# Side-chain swaps in a minibinder against YjbR

The target was the YjbR protein from Asticcacaulis, possibly a single domain of it. Its site combined strands, loops and short stretches of helix, presenting aromatic side chains alongside many arginines and lysines.

Target sequence: MVDSALVHELVAVLPGAINDSTPERLIFSVRGRGFAWTFMQRDTPKQKRWPNRDVLAVSCPLDHKELLIEAAPDIFFDDAHYRGYPAVLVRLPAISADELANLLARAHAMQLNKPLKPKRPRQ

Starting binder, a helical design of 74 residues: SLKRRIRRLYRKIMREVKELKKSGDKRLARRAKRDFKRFHRMLKKYHQGGDIDLKLMDMFYELEDNLSKYFDID

All structures and outcomes here were computed predictions, and none was confirmed by experiment. Each variant was built on the running best and compared with it, beginning with the starting binder.

## 1. L54I/E64Y

In the binder's third helix, L54 lay against target G34 and W37, while E64 formed salt bridges with target R42 and R49. The predicted verdict on L54I/E64Y was a greatly impaired binder.

I54 kept its neighbours and added target I27, but Y64 left the arginines for target H81. Losing that charge pairing seemed the likelier cause.

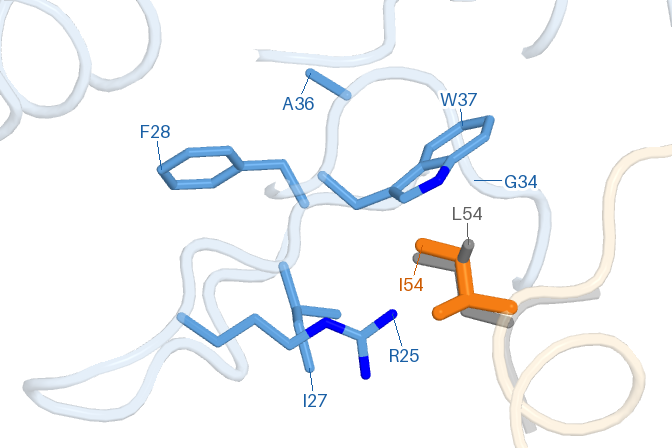
Binder swap L54I, with the old side chain in gray, the new one in orange, and target residues including I27, G34 and W37 in blue. In every panel, a dashed line is a polar contact in that particular model; only those that persist from model to model count as bonds in the text.

## 2. I52T/E64H

Binder I52, in the loop before helix 3, shared a backbone hydrogen bond with target G34 and touched target W37 and P86. Binder E64 paired with the two target arginines. Carrying I52T/E64H, the binder was predicted to attach far less firmly.

The complex could not be modelled reliably, so no new contacts could be read. Putting a polar group in a hydrophobic spot and removing a negative charge could each have hurt.

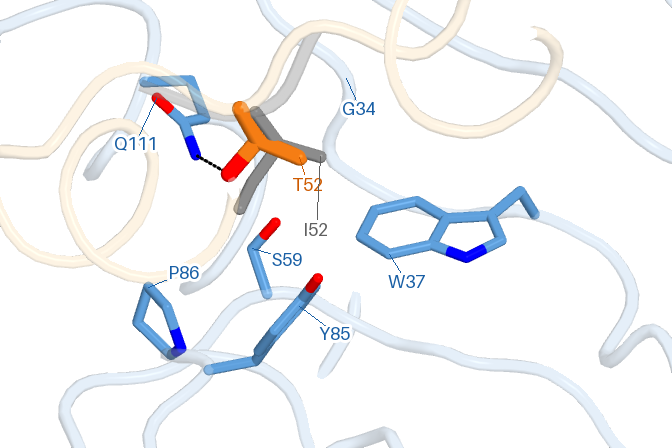
Binder swap I52T beside target G34, W37, Y85 and P86.

## 3. I52L/D58S

Binder I52 rested on target G34, W37 and P86, and binder D58, in helix 3, formed a salt bridge with target R25. The binder with I52L/D58S underperformed the running best in the prediction.

L52 kept the backbone bond but traded packing against target G34 for target S59, while S58 only grazed target R25. The missing salt bridge was a plausible cause, though leucine's different shape may also have mattered.

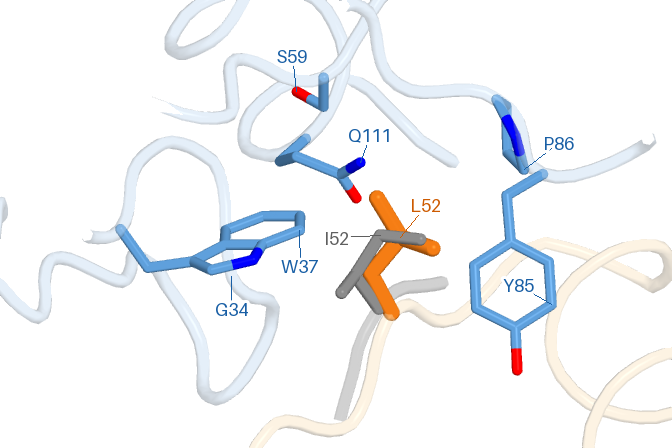
Binder swap I52L among target G34, W37, S59 and P86.

## 4. H47W/I52V

Binder H47, in helix 2, touched and hydrogen-bonded to target Y85, while binder I52 sat against target G34, W37 and P86. H47W/I52V probably left the binder holding less tightly, as modelled.

W47 spanned target H81 and Y85 without the hydrogen bond, and the shorter V52 no longer reached target P86. The larger ring apparently failed to offset these losses.

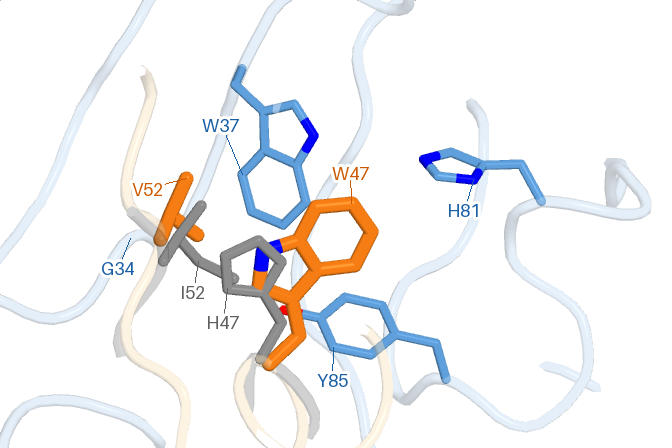
Binder swaps I52V and H47W near target G34, W37, H81 and Y85, with the old binder laid onto the new pose.

## 5. L54D/E64D

Binder L54 covered target G34 and W37, and binder E64 bridged target R42 and R49. For L54D/E64D, the computed verdict was a severely impaired binder.

No dependable placement on the target emerged. Burying a carboxylate against a tryptophan is generally costly, which made L54D a suspect, but the shorter acid at 64 could have contributed.

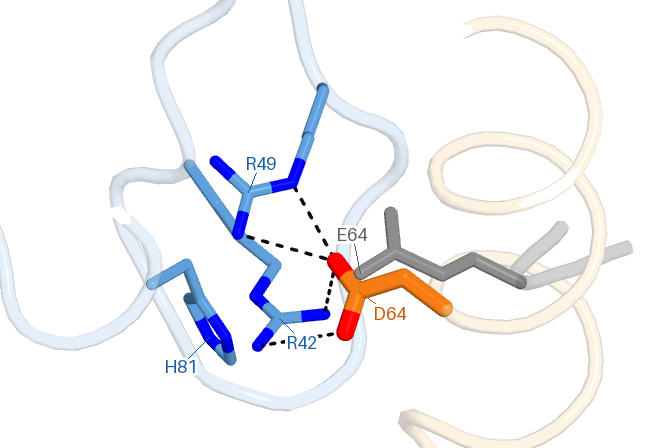
Binder swap E64D with target R42, R49 and H81.

## 6. D51N/S68Y

Binder loop residue D51 formed a salt bridge with target R33. Binder S68, late in helix 3, touched target K46 and hydrogen-bonded to it through the backbone. With D51N/S68Y, the binder was expected to attach about as firmly as before, and the swaps were not kept.

N51 still touched target R33, and Y68 lay along target K46, Q47 and K48. The added packing may have balanced the lost polar contacts, or those contacts may have counted for little.

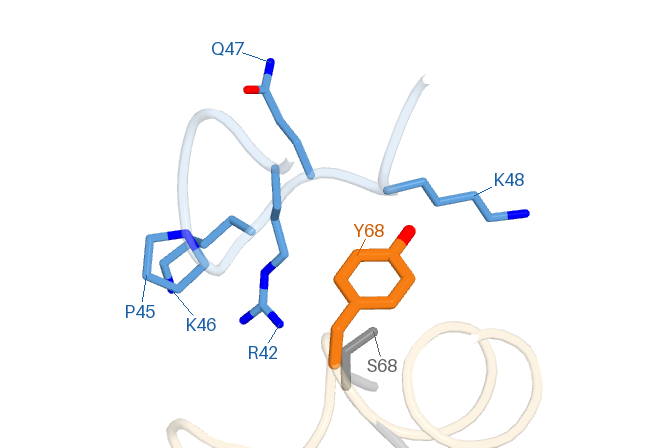
Binder swap S68Y alongside target K46, Q47 and K48.

## 7. G49K/E64D

Binder G49 ended helix 2 with a backbone hydrogen bond to target K114, and binder E64 engaged target R42 and R49. The G49K/E64D binder was predicted to fall short of the running best.

K49 lost the hydrogen bond and brought a positive charge near target K117. D64 kept both salt bridges but stopped packing against target R42, and binder S68 and D72 lost their polar links to target K46. Both repulsion and shorter reach were plausible causes.

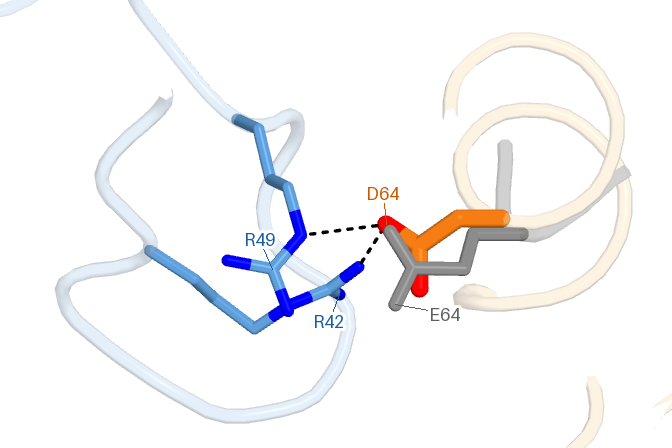
Binder swap E64D facing target R42 and R49.

## 8. H47F/D72Q

Binder H47 hydrogen-bonded to target Y85. In the binder's tail, D72 touched target P45 and paired with target K46. By the prediction, H47F/D72Q probably left binding about as tight, so the starting design remained the running best.

F47 lay against target Y85 and P86, and Q72 kept only the target P45 contact. The salt bridge from binder D51 to target R33 also disappeared. These polar contacts looked dispensable, unless the new ring compensated for them.

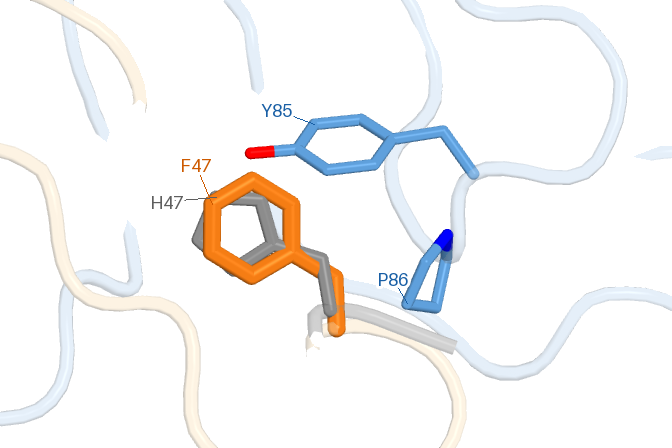
Binder swap H47F next to target Y85 and P86.

## 9. Q48R/I52F

Binder Q48, in helix 2, hydrogen-bonded to the backbone of target G84, and binder I52 contacted target G34, W37 and P86. The predicted verdict on Q48R/I52F was an improved binder, which became the running best.

F52 kept all the isoleucine's contacts, including the backbone bond, and added target S59, Y85 and A87. R48 leaned on target Y85, and binder D51 gained a salt bridge with target K114. The broad ring probably filled this largely hydrophobic patch better, although its effect was not separated from that of Q48R.

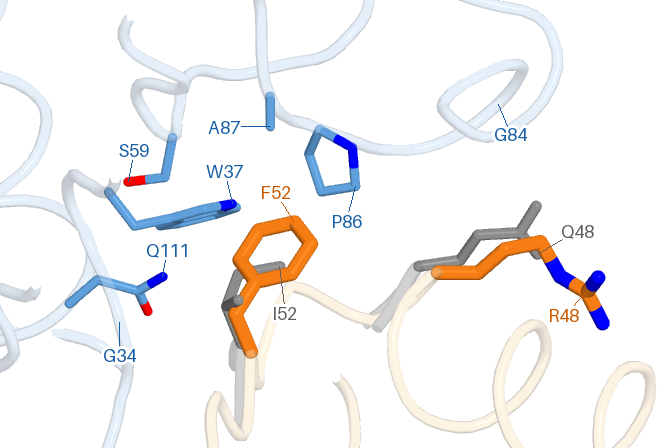
Binder swaps I52F and Q48R with target G34, W37, S59, G84, P86 and A87.

## 10. L43Q/F60Y

Binder L43, in helix 2, only brushed target Y85, while binder F60, in helix 3, rested against target H81. Carrying L43Q/F60Y, the binder was computed to attach less firmly.

Q43 stayed at the fringe and Y60 still met target H81, though binder F52 lost target S59. The contacts offered no clear explanation.

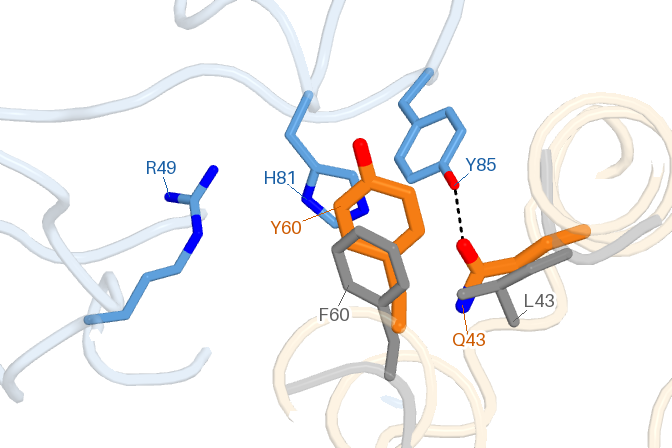
Binder swaps F60Y and L43Q near target R49, H81 and Y85.

## 11. H40E/D58E

Binder H40, in helix 2, made glancing contact with target H81, and binder D58 paired with target R25. The binder with H40E/D58E trailed the running best by a wide predicted margin.

Both new residues kept those contacts. Elsewhere, binder F52 stopped packing against target G34 and S59, and binder R48 left target Y85. The swaps may have shifted how the binder sat, so that keeping the salt bridge was not enough.

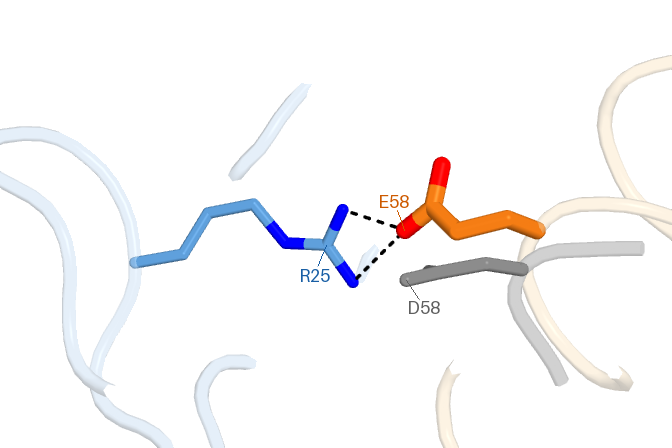
Binder swap D58E opposite target R25.

## 12. L54F/F60Y

Binder L54 touched target G34 and W37, and binder F60 touched target H81. L54F/F60Y probably tightened binding, according to the prediction, and both swaps joined Q48R/I52F in the running best.

F54 kept the old contacts and extended across the target's strands to I27 and F28. Y60 stayed on target H81, and binder E64 gained packing against target R49. Since F60Y added no partner and had also appeared in the weaker variant 10, the wider hydrophobic cover at 54 was the likelier source of the gain.

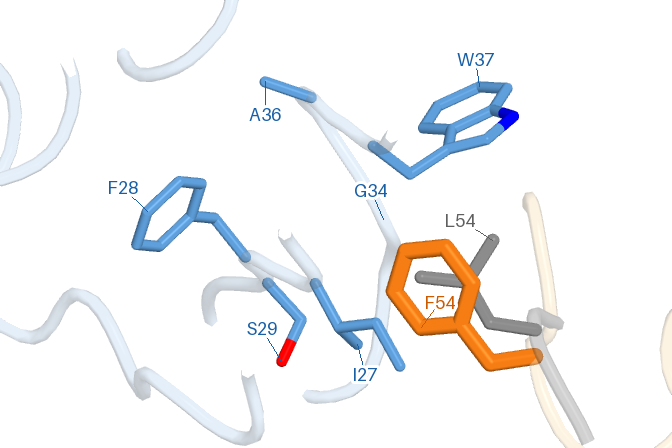
Binder swap L54F over target I27, F28, G34 and W37.

## 13. D58N/Y61W

Binder D58 paired with target R25, and one helical turn along, Y61 lay against target M40 and R49. The modelled verdict on D58N/Y61W was a much poorer binder.

Its position on the target was too uncertain to interpret. Asparagine could not have kept the salt bridge, and tryptophan may have been too bulky, but the cause remained open.

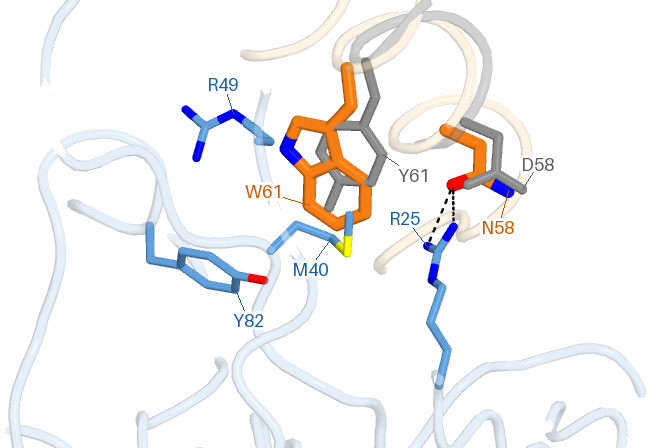
Binder swaps Y61W and D58N with target R25, M40, R49 and Y82.

## 14. R5S/D51P

Binder R5, in helix 1, had no consistent contact with the target, whereas binder D51 formed salt bridges with target R33 and K114. With R5S/D51P, the binder was expected to attach much less firmly.

P51 touched target R33 but made neither bridge. Its neighbours lost backbone hydrogen bonds, from binder G50 to target Q111 and from binder F52 to target G34. Because variant 6 had tolerated an uncharged residue at 51, proline's constraint on the loop seemed a better explanation than charge alone. An effect of R5S was not excluded.

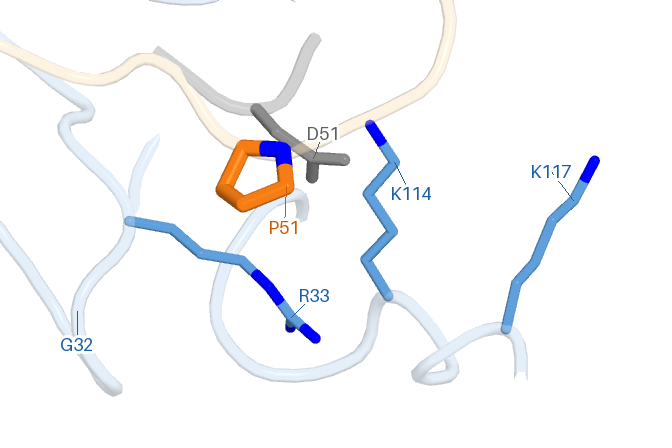
Binder swap D51P among target G32, R33, K114 and K117.

## 15. L43H/N66E

Binder L43 scarcely reached target Y85, and binder N66, in helix 3, had no regular partner on the target. The binder with L43H/N66E was predicted to outbind the running best, and both swaps were carried forward.

H43 only skimmed target H81 and Y85, and E66 made no lasting contact. Binder R48 gained a hydrogen bond to the backbone of target R83 and contact with target G84. The swapped residues' own contacts did not explain the gain, which may have been indirect.

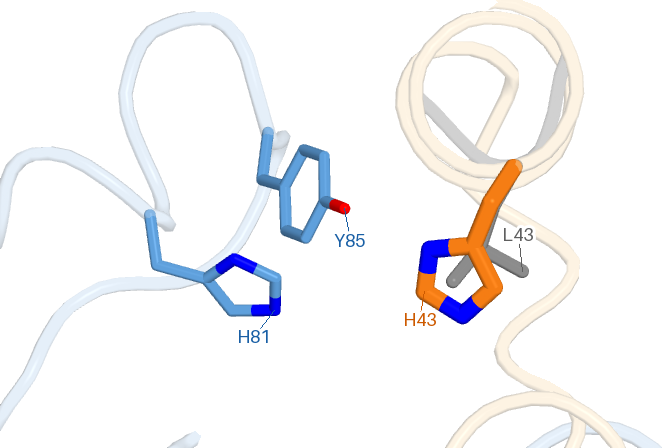
Binder swap L43H near target H81 and Y85.

## 16. R48Y/F52M

Binder R48 ran along target R83, G84 and Y85, while binder F52 nestled among target G34, W37, S59, Y85, P86 and A87. As computed, R48Y/F52M probably left the binder holding far less tightly.

Y48 found no stable partner. M52 kept the backbone bond but lost target S59, P86 and A87. New backbone hydrogen bonds nearby apparently could not replace the lost packing, and either swap could have borne the larger cost.

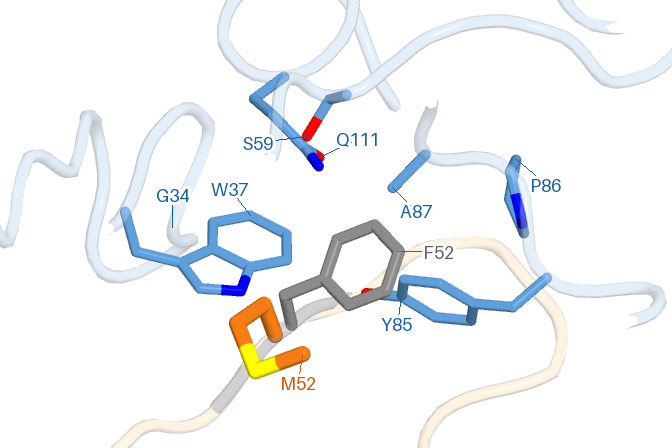
Binder swap F52M with target G34, W37, S59, Y85, P86 and A87.

## 17. D58Y/E64D

Binder D58 paired with target R25, and binder E64 both paired with and lay against target R42 and R49. The predicted verdict on D58Y/E64D was an impaired binder.

Y58 touched target R25 without a salt bridge. D64 kept its bridges but, as in variant 7, lost packing against target R42. Both changes plausibly loosened helix 3's hold on this positive surface.

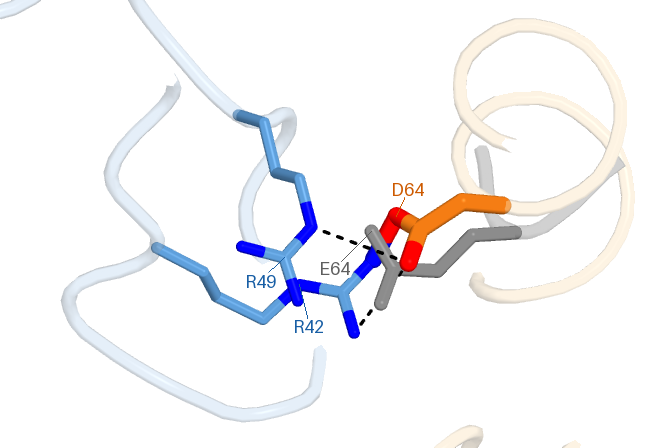
Binder swap E64D beside target R42 and R49.

## The final design and what the target wants

The overall best was variant 15, which carried L43H/Q48R/I52F/L54F/F60Y/N66E and was predicted to bind far better than the starting design.

Final sequence: SLKRRIRRLYRKIMREVKELKKSGDKRLARRAKRDFKRFHRMHKKYHRGGDFDFKLMDMYYELEDELSKYFDID

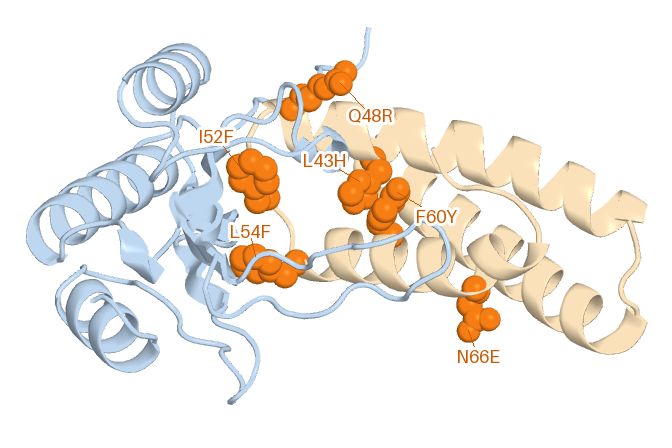
The whole final complex, with the target in pale blue, the binder in pale orange, and side chains that differ from the start as orange spheres.

The predictions favored broad hydrophobic rings around target G34 and W37. Phenylalanine at binder 52 reached from there to target S59 and Y85 through A87, while phenylalanine at binder 54 extended to target I27 and F28. The better designs also kept the backbone bond from binder 52 to target G34, with an arginine at binder 48 against target Y85.

Along binder helix 3, the predictions favored acids of particular lengths: aspartate at 58 for target R25, and glutamate at 64 for target R42 and R49. Every variant that altered either fared worse, even when the charge was kept. Between them, aromatic residues at binder 60 and 61 covered target H81, M40 and R49. Binder positions 47, 68 and 72 appeared more tolerant, and the benefit of L43H/N66E remained unexplained.

In the binder, the predictions disfavored smaller or polar residues at 52, an acid at 54, proline at 51, and lysine at 49 close to target K117. Because all swaps came in pairs, these preferences remained inferences from the contacts and from patterns across variants.